Designing a nanobody against molybdopterin converting factor subunit 2

The target was molybdopterin converting factor, subunit 2, from Cutibacterium, or possibly one domain of it: MQIHTEITSSPLNLTAIRQWVGDPAAGAVVTFEGVVRDHDHGVGVTGITYSAHPSATDTLARVVAHFAECEGIRAIAVEHRVGQLIVGDVALALAVAGEHRREAFTCAMEIIDAVKAEVPIWKQQFLLEGGYEWGGLP

The starting nanobody, numbered sequentially like the target, was: EVQLVESGGGLVQPGGSLRLSCTASGMTLGNNWLGWYRQAPGNQRELAATISSLGYIYYADSVKGRFTISRDKNTVYLQMNSLKPEDTAVYYCHLFIFRGGESAEEYWGQGTQVTVSS

Here is the predicted structure of the unmutated complex.
Amino acid sequence: MQIHTEITSSPLNLTAIRQWVGDPAAGAVVTFEGVVRDHDHGVGVTGITYSAHPSATDTLARVVAHFAECEGIRAIAVEHRVGQLIVGDVALALAVAGEHRREAFTCAMEIIDAVKAEVPIWKQQFLLEGGYEWGGLP
Amino acid sequence: EVQLVESGGGLVQPGGSLRLSCTASGMTLGNNWLGWYRQAPGNQRELAATISSLGYIYYADSVKGRFTISRDKNTVYLQMNSLKPEDTAVYYCHLFIFRGGESAEEYWGQGTQVTVSS
């Protein structure tokens, strides 16, 4: 199984990520985009800063490596963007190539859940009225 | 309120050993990293070692093989062996609480001095 993970401050290239997981034996490819929305918690949002703990790159690789044993999965690519993003930017991009659709969707959903729960990347949002909401503040 | 209680700093000769400990209290802790940053005079504070509640461990390259971090619930230990003069710094206990990508909190201890000199 081929696995690619990266945390980058550069814009994510979904076409490249999709192509990277290409495999002649894969009958299904599942992709996912986590996109910055124009509101959160009912409040207008103009941008987000994603921050990463120093261990985040290693942690992402280890979290995704757990899925190397998924039956019927040929390739996994996961990239997360950090830094300042605006509405419509892609913060998280994933592609999973599987032999059939069921394992590809199942693996993709489980990876997304594990990344969100275990990889220490968090967001700070800039509110529409020029304020911001900071995760981790009391 | 979260409190971090550090201990174990001191003066040691090159090649010596010290063991730091830090206990986090004051709230129910979710997924978190507990460990140490250090700051030498005139330098930026840098992460030395940290361990998550899920068992993920990180070491800076400068301490790999010499420092060992371990954890029992909300107490973390840093065994520092083969100490060098460049390890001289204030070591700050650091708690990072991660809530699934939506928020994070961080807390700092008061710091404990480690001095390595002959």
């Amino acid at each position: 199984m081929q696995i690619h993970t990266e945390i980058t401050s550069s814009p994510l290239n979904l076409t490249a990520i999709r192509q990277w997981v290409g495999d002649p034996a894969a009958g299904a490819v599942v992709t996912f985009e986590g996109v910055v929305r124009d509101h959160d918690h009912g409040v207008g949002v103009t941008g987000i800063t994603y921050s990463a703990h120093p261990s985040a790159t290693d942690t992402l690789a280890r979290v995704v490596a757990h899925f190397a044993e998924c039956e019927g999965i040929r390739a996994i690519a996961v990239e997360h963007r950090v830094g300042q993003l605006i509405v419509g930017d892609v913060a998280l991009a994933l592609a999973v190539a599987g032999e059939h659709r069921r394992e590809a969707f199942t693996c993709a959903m489980e990876i997304i859940d594990a990344v969100k729960a275990e990889v220490p990347i968090w967001k700070q949002q800039f509110l529409l009225e020029g304020g911001y909401e900071w995760g981790g503040l009391p | 309120e979260v409190q971090l209680v550090e201990s174990g700093g001191g003066l040691v000769q090159p090649g010596g050993s010290l063991r730091l400990s830090c206990t986090a209290s004051g709230m129910t802790l979710g997924n978190n990293w507990l460990g140490w940053y250090r700051q030498a005079p005139g330098n930026q504070r840098e992460l030395a070692a940290t361990i998550s509640s899920l068992g993920y461990i990180y070491y800076a390259d400068s301490v790999k093989g010499r420092f060992t971090i371990s954890r029992d619930k909300n107490t973390v230990y840093l065994q520092m062996n083969s100490l060098k003069p460049e390890d001289t710094a204030v070591y700050y206990c650091h708690l990072f609480i991660f809530r699934g990508g939506e928020s994070a909190e961080e807390y700092w201890g008061q710091g404990t001095q480690v001095t390595v000199s002959s």

All structures and binding outcomes described here were computed, and none was measured.

The first variant put tryptophan in place of His94 in the binder's CDR3, and it came out behind the starting design in the prediction. The histidine had made no steady contact with the target. With the larger ring, the complex could not be modelled reliably, so the cause remained uncertain.

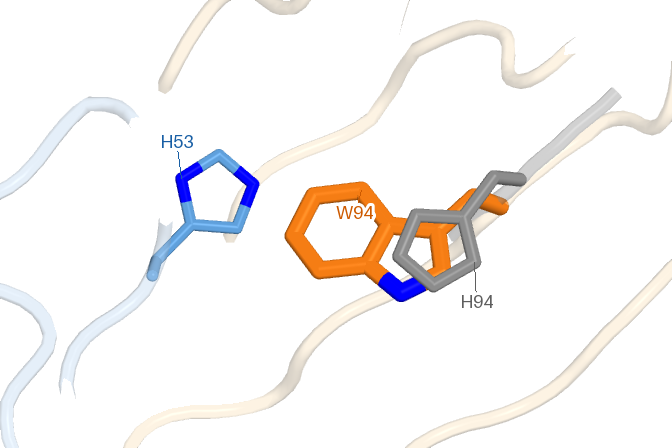
Tryptophan in place of binder His94 with target His53, showing the old side chain in gray, the new one in orange and the target in blue. Dashes in these pictures mark polar contacts in a single prediction; the description keeps to bonds found in a majority of the models.

Tryptophan in place of Glu106, also in CDR3, came out ahead in the prediction. The glutamate had no lasting contact, whereas the indole ring lay against the target's Trp122, Gly135, Gly136 and Leu137 and hydrogen-bonded to the backbone of Gly136. The binder's Trp108 also reached target Pro138. Glycines leave the backbone exposed, which may suit a broad, flat ring. This variant became the best design so far.

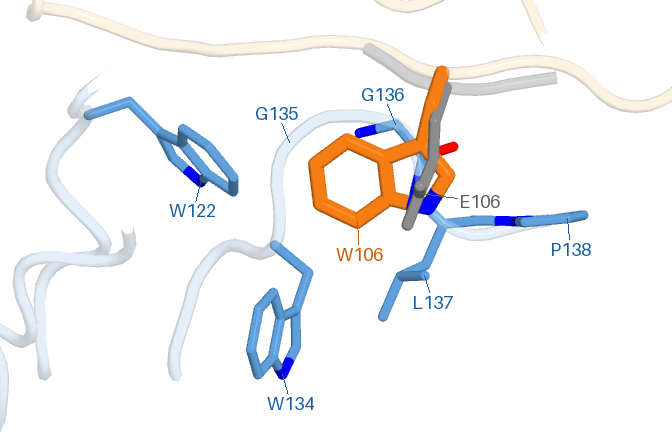
Tryptophan in place of binder Glu106, with target Trp122 and Trp134 through Pro138.

With aspartate in place of the binder's neighboring Glu105, the prediction was essentially unchanged. Neither acid engaged the target steadily, and the mutation shortened the side chain while preserving its charge. Glu105 stayed.

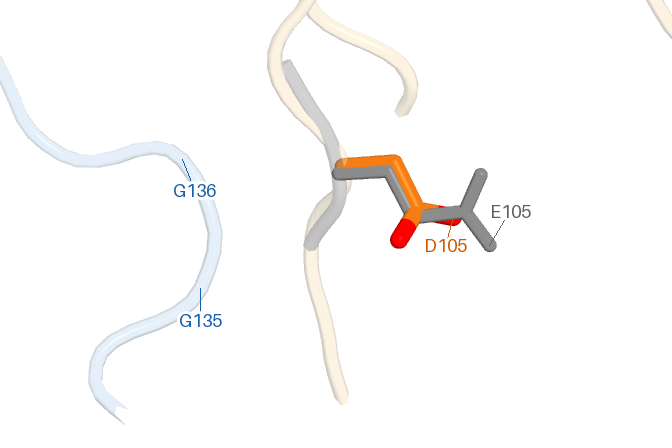
Aspartate in place of binder Glu105, with target Gly135 and Gly136.

Glutamine in place of Glu102 in CDR3 came out level with the best design so far. In that design the glutamate formed a salt bridge with the target's Lys123. The neutral amide only grazed the lysine, and binder Trp108 lost its contact with target Pro138. Neither interaction seemed essential, and the mutation was not kept.

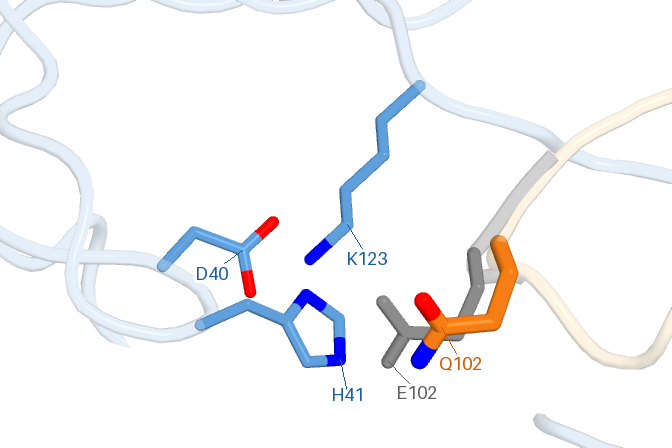
Glutamine in place of binder Glu102, with target Asp40, His41 and Lys123.

The prediction also held steady with glycine in place of Tyr58 in CDR2. The tyrosine had rested against Ser55 in a target helix, which glycine scarcely reached. Since a whole aromatic side chain could be removed at no evident cost, this contact probably contributed little. Tyr58 was retained.

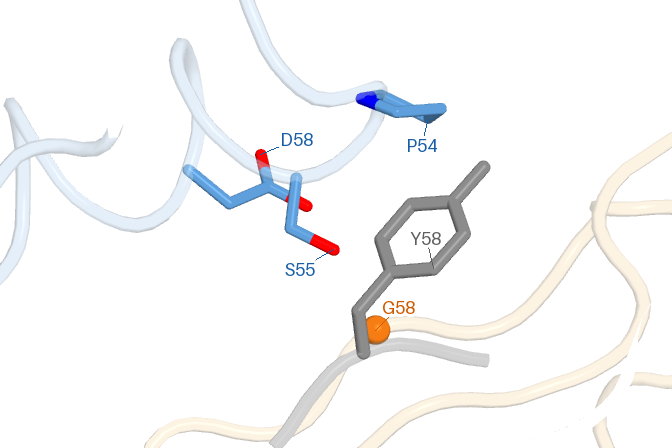
Glycine in place of binder Tyr58, with target Pro54, Ser55 and Asp58.

Arginine in place of the binder's Glu105 came out behind in the prediction. The mutation reversed the charge at a position with no steady target contact, and it left no dependable model of the complex. No lost contact could account for the result.

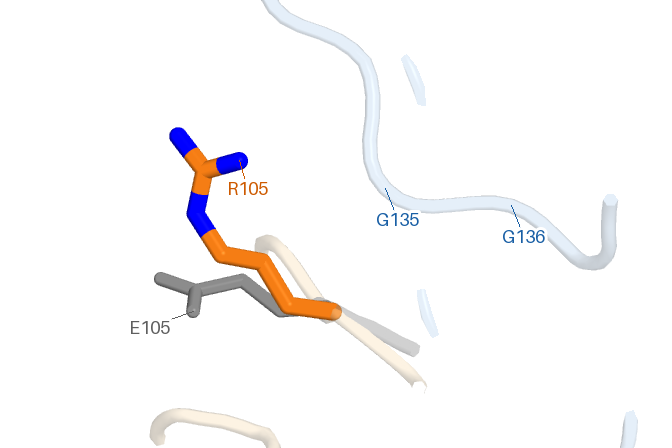
Arginine in place of binder Glu105, with target Gly135 and Gly136.

A variant with leucine in place of the same Glu105 fell behind as well, and its placement on the target was likewise uncertain. Aspartate had been tolerated here, while a basic and a hydrophobic residue had not. The negative charge may therefore have mattered indirectly, perhaps through the conformation of CDR3.

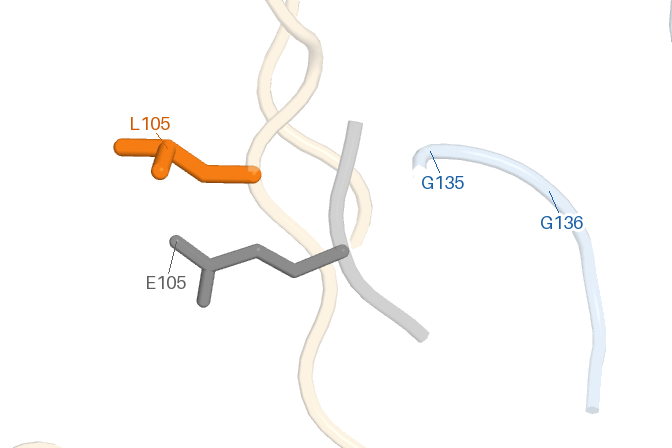
Leucine in place of binder Glu105, with target Gly135 and Gly136.

Serine in place of Phe98 in CDR3 came out far behind in the prediction. The phenyl ring had nestled against the target from Ala117 through Ile121, where a helix gives way to a largely nonpolar stretch. With serine, no convincing bound arrangement emerged. A small hydroxyl group could not cover that surface, and the ring was probably one of the binder's anchors.

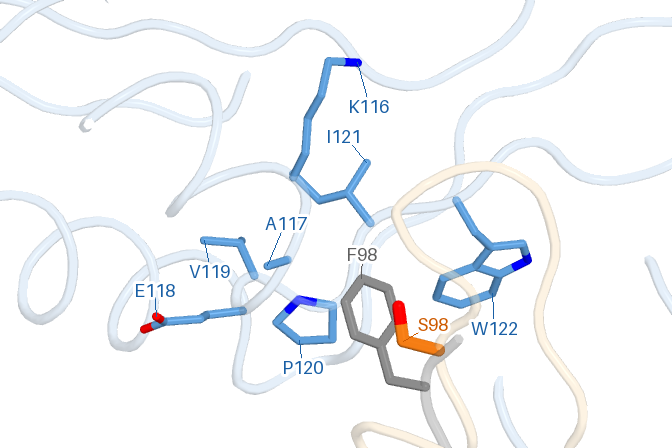
Serine in place of binder Phe98, with target Lys116 through Trp122.

Aspartate in place of the binder's new Trp106 left the prediction about where it was. The ring's packing and its hydrogen bond to target Gly136 disappeared, and aspartate only brushed the target's Leu127, Glu129 and Trp134. Binder Phe98 also lost target Ala117, and binder Trp108 lost target Pro138. The contacts did not explain why this cost so little, which cautioned against crediting the earlier gain to the ring's contacts alone. Trp106 stayed.

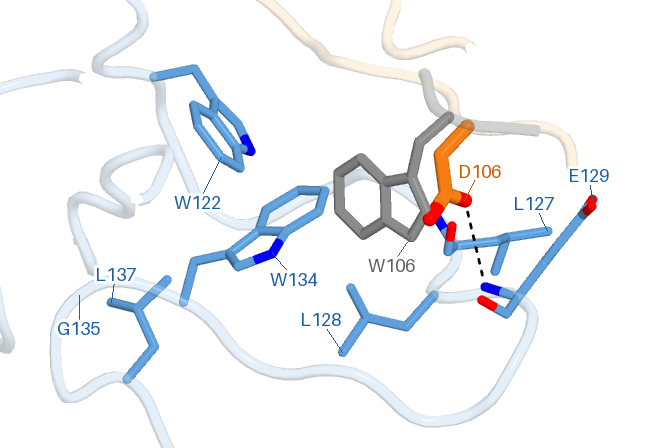
Aspartate in place of binder Trp106, with target Trp122, Leu127, Leu128, Glu129, Trp134, Gly135 and Leu137.

When aspartate was put in place of the binder's Glu102, the variant came out ahead in the prediction. The shorter acid kept the salt bridge to target Lys123, although it lay near the like charge of target Asp40, and binder Trp106 gained a contact with target Pro138. With one fewer rotatable bond, aspartate may have held the ion pair in a better geometry. The mutation was carried forward.

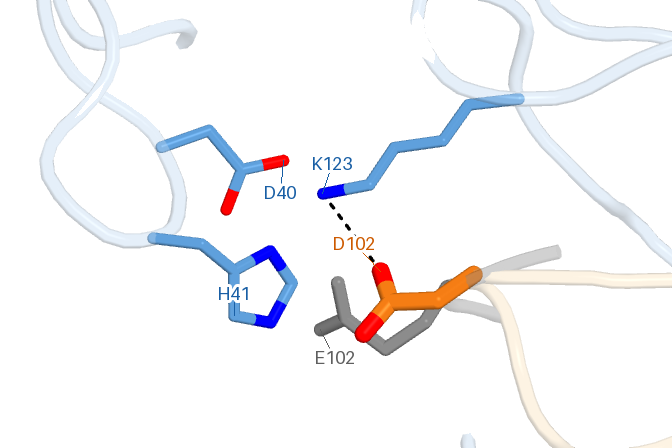
Aspartate in place of binder Glu102, with target Asp40, His41 and Lys123.

Valine in place of Ala104 in CDR3 moved the design ahead in the prediction again. Alanine had touched only the target's Trp122, while valine reached both Trp122 and Trp134. Its two additional carbons plausibly buried more of this aromatic surface. Val104 joined Asp102 and Trp106 in the best design so far.

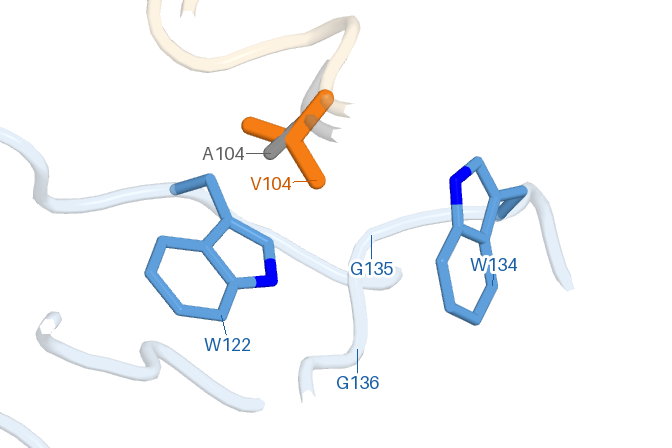
Valine in place of binder Ala104, with target Trp122, Trp134, Gly135 and Gly136.

With serine in place of Thr50 in CDR2, the design came out far behind in the prediction. Both residues made only glancing contact with the target's His53 and Ser55, so the contacts offered no explanation. Threonine's extra methyl group may have supported neighboring side chains within the binder.

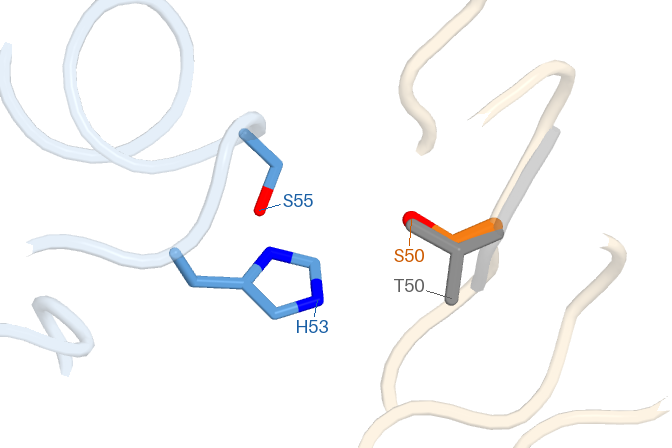
Serine in place of binder Thr50, with target His53 and Ser55.

Histidine in place of Leu54, also in CDR2, came out behind. Leucine had leaned against the target's Glu118, whereas histidine hardly met it. A glutamate has nonpolar carbons as well as a charged tip, and an aliphatic neighbor may have fitted this one better than a polar ring did.

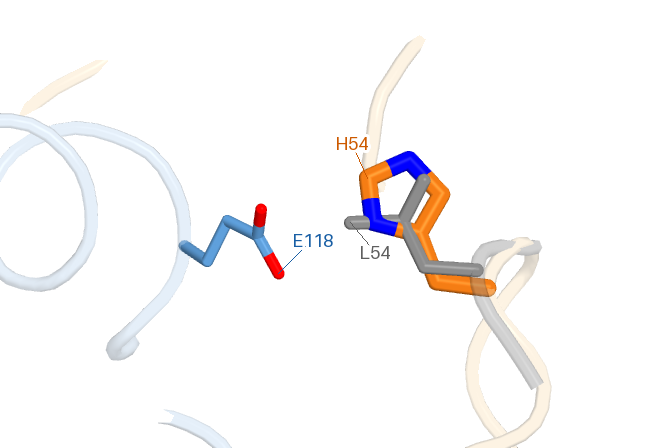
Histidine in place of binder Leu54, with target Glu118.

Threonine in place of Gly101 in CDR3 made no appreciable difference to the prediction. Both residues formed a hydrogen bond from their own backbone to that of Lys123 in a target strand. Such a bond needs no particular side chain, which probably explained the tolerance. Gly101 remained.

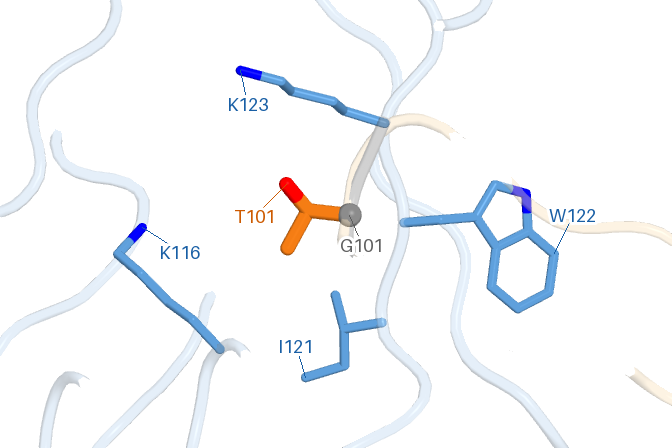
Threonine in place of binder Gly101, with target Lys116, Ile121, Trp122 and Lys123.

The variant with alanine in place of the binder's Asp102 came out behind in the prediction. Alanine removed the unfavorable approach to target Asp40, but it also gave up the salt bridge to Lys123 and made no steady contact of its own. Binder Trp106 lost target Pro138 too. Because glutamine had earlier matched glutamate, charge alone was an incomplete explanation, and aspartate's short, polar shape probably counted as well.

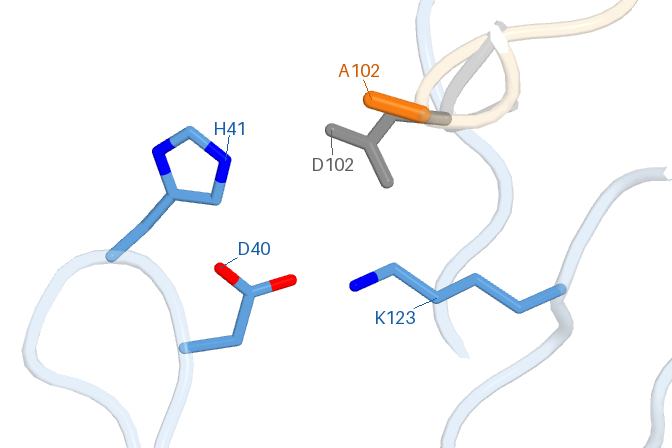
Alanine in place of binder Asp102, with target Asp40, His41 and Lys123.

Glutamine in place of Phe96 in CDR3 put the design far behind in the prediction. The phenylalanine had sat against the target's His53, Pro120 and Trp122, and without it the binder could not be placed with confidence. A flexible, polar amide was presumably a poor substitute for a flat hydrophobic surface among these three rings.

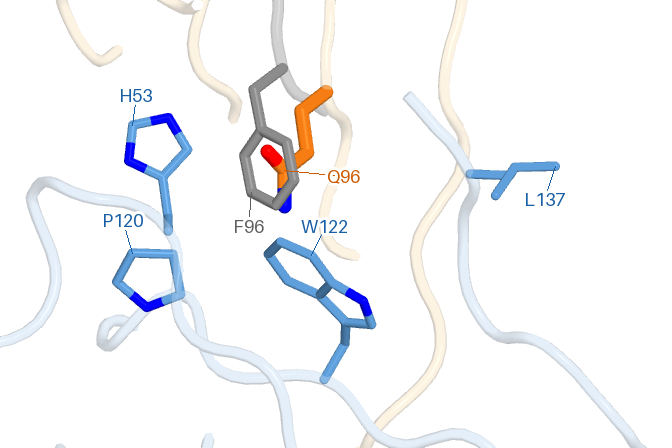
Glutamine in place of binder Phe96, with target His53, Pro120, Trp122 and Leu137.

Valine in place of the binder's Thr50 came out behind. Like threonine, it only skimmed the target's His53 and Ser55, although binder Trp106 lost its contact with target Pro138. Valine preserves threonine's branched shape and serine preserves its hydroxyl, yet neither matched it. The position seemed to need both features, for reasons that its target contacts did not reveal.

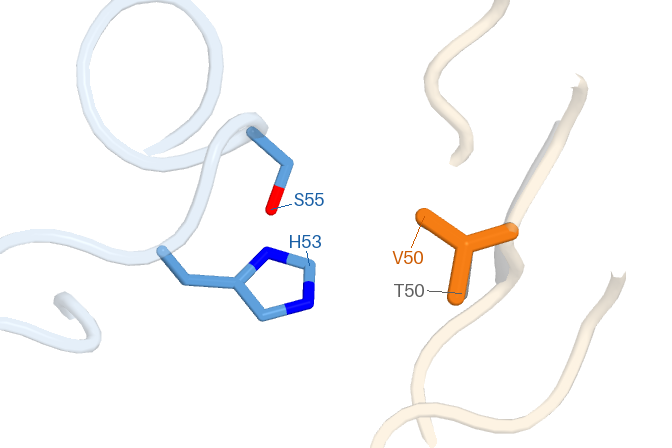
Valine in place of binder Thr50, with target His53 and Ser55.

Tryptophan in place of the binder's His94, now tested alongside Asp102, Val104 and Trp106, came out ahead in the prediction. The histidine had only just reached target Leu137, whereas tryptophan settled against target His53. The binder's Trp33 and Phe96 gave up their contacts with His53, Trp33 gained the target's Ser55 and Thr59, and framework Tyr37 formed a hydrogen bond to His53. Binder Gly101 lost its backbone bond to target Lys123. The same mutation had set the starting design back, so the intervening mutations may have allowed the interface to rearrange around the larger ring, though none was singled out as responsible. Trp94 was kept.

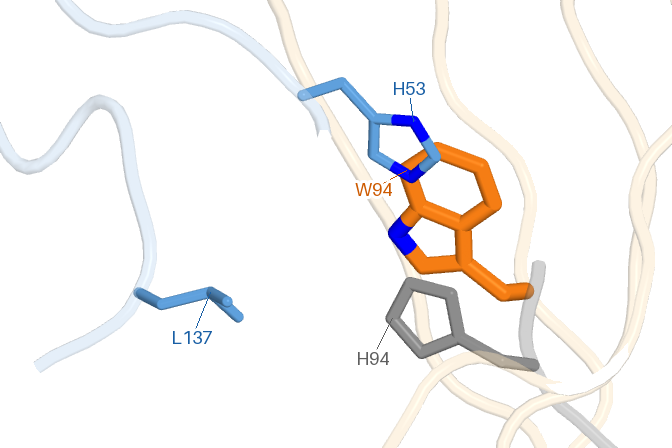
Tryptophan in place of binder His94, with target His53 and Leu137.

The best design overall thus carried Trp94, Asp102, Val104 and Trp106. It came out far ahead of the starting design in the prediction, and its interface was modelled with confidence.

Its sequence was: EVQLVESGGGLVQPGGSLRLSCTASGMTLGNNWLGWYRQAPGNQRELAATISSLGYIYYADSVKGRFTISRDKNTVYLQMNSLKPEDTAVYYCWLFIFRGGDSVEWYWGQGTQVTVSS

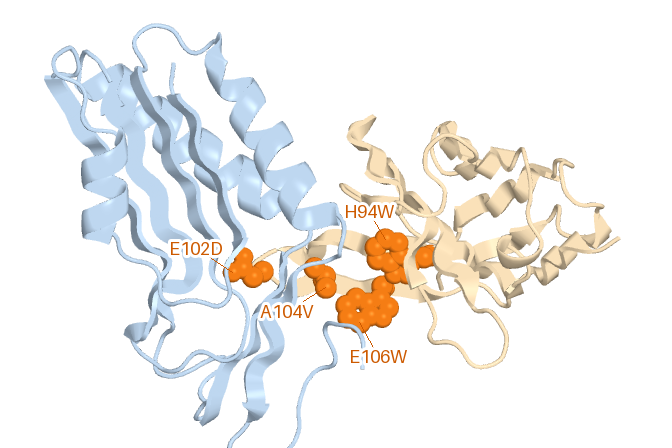
The whole final complex, with the target in pale blue, the binder in pale orange and the side chains that differ from the start as orange spheres.

Taken together, the predictions favored a binder that covered the target from Ala117 to Trp122 with hydrophobic side chains. The binder's Phe96 and Phe98 appeared to carry this patch, with Val104 and Trp106 adjoining them at target Trp122, although aspartate was tolerated at 106. Binder Trp94 suited target His53 once the other mutations were present. At binder position 102 the predictions favored aspartate, which in the final model formed a salt bridge with target Lys116, hydrogen-bonded to target Tyr50 and paired backbones with target Lys123.

In CDR2, the predictions favored leucine at 54 beside target Glu118 and threonine at 50. The binder's Trp33 and Tyr56 met the target's helical surface from Ser55 to His66, and binder Asn31 bonded to the backbone of target Ala117, but these three were never varied. Binder positions 58 and 101 tolerated the mutations tried. The changes to avoid, according to the predictions, were polar replacements for either phenylalanine, histidine at 54, alanine at 102, serine or valine at 50, and arginine or leucine at 105, where an acid was preferred even without a steady contact to the target.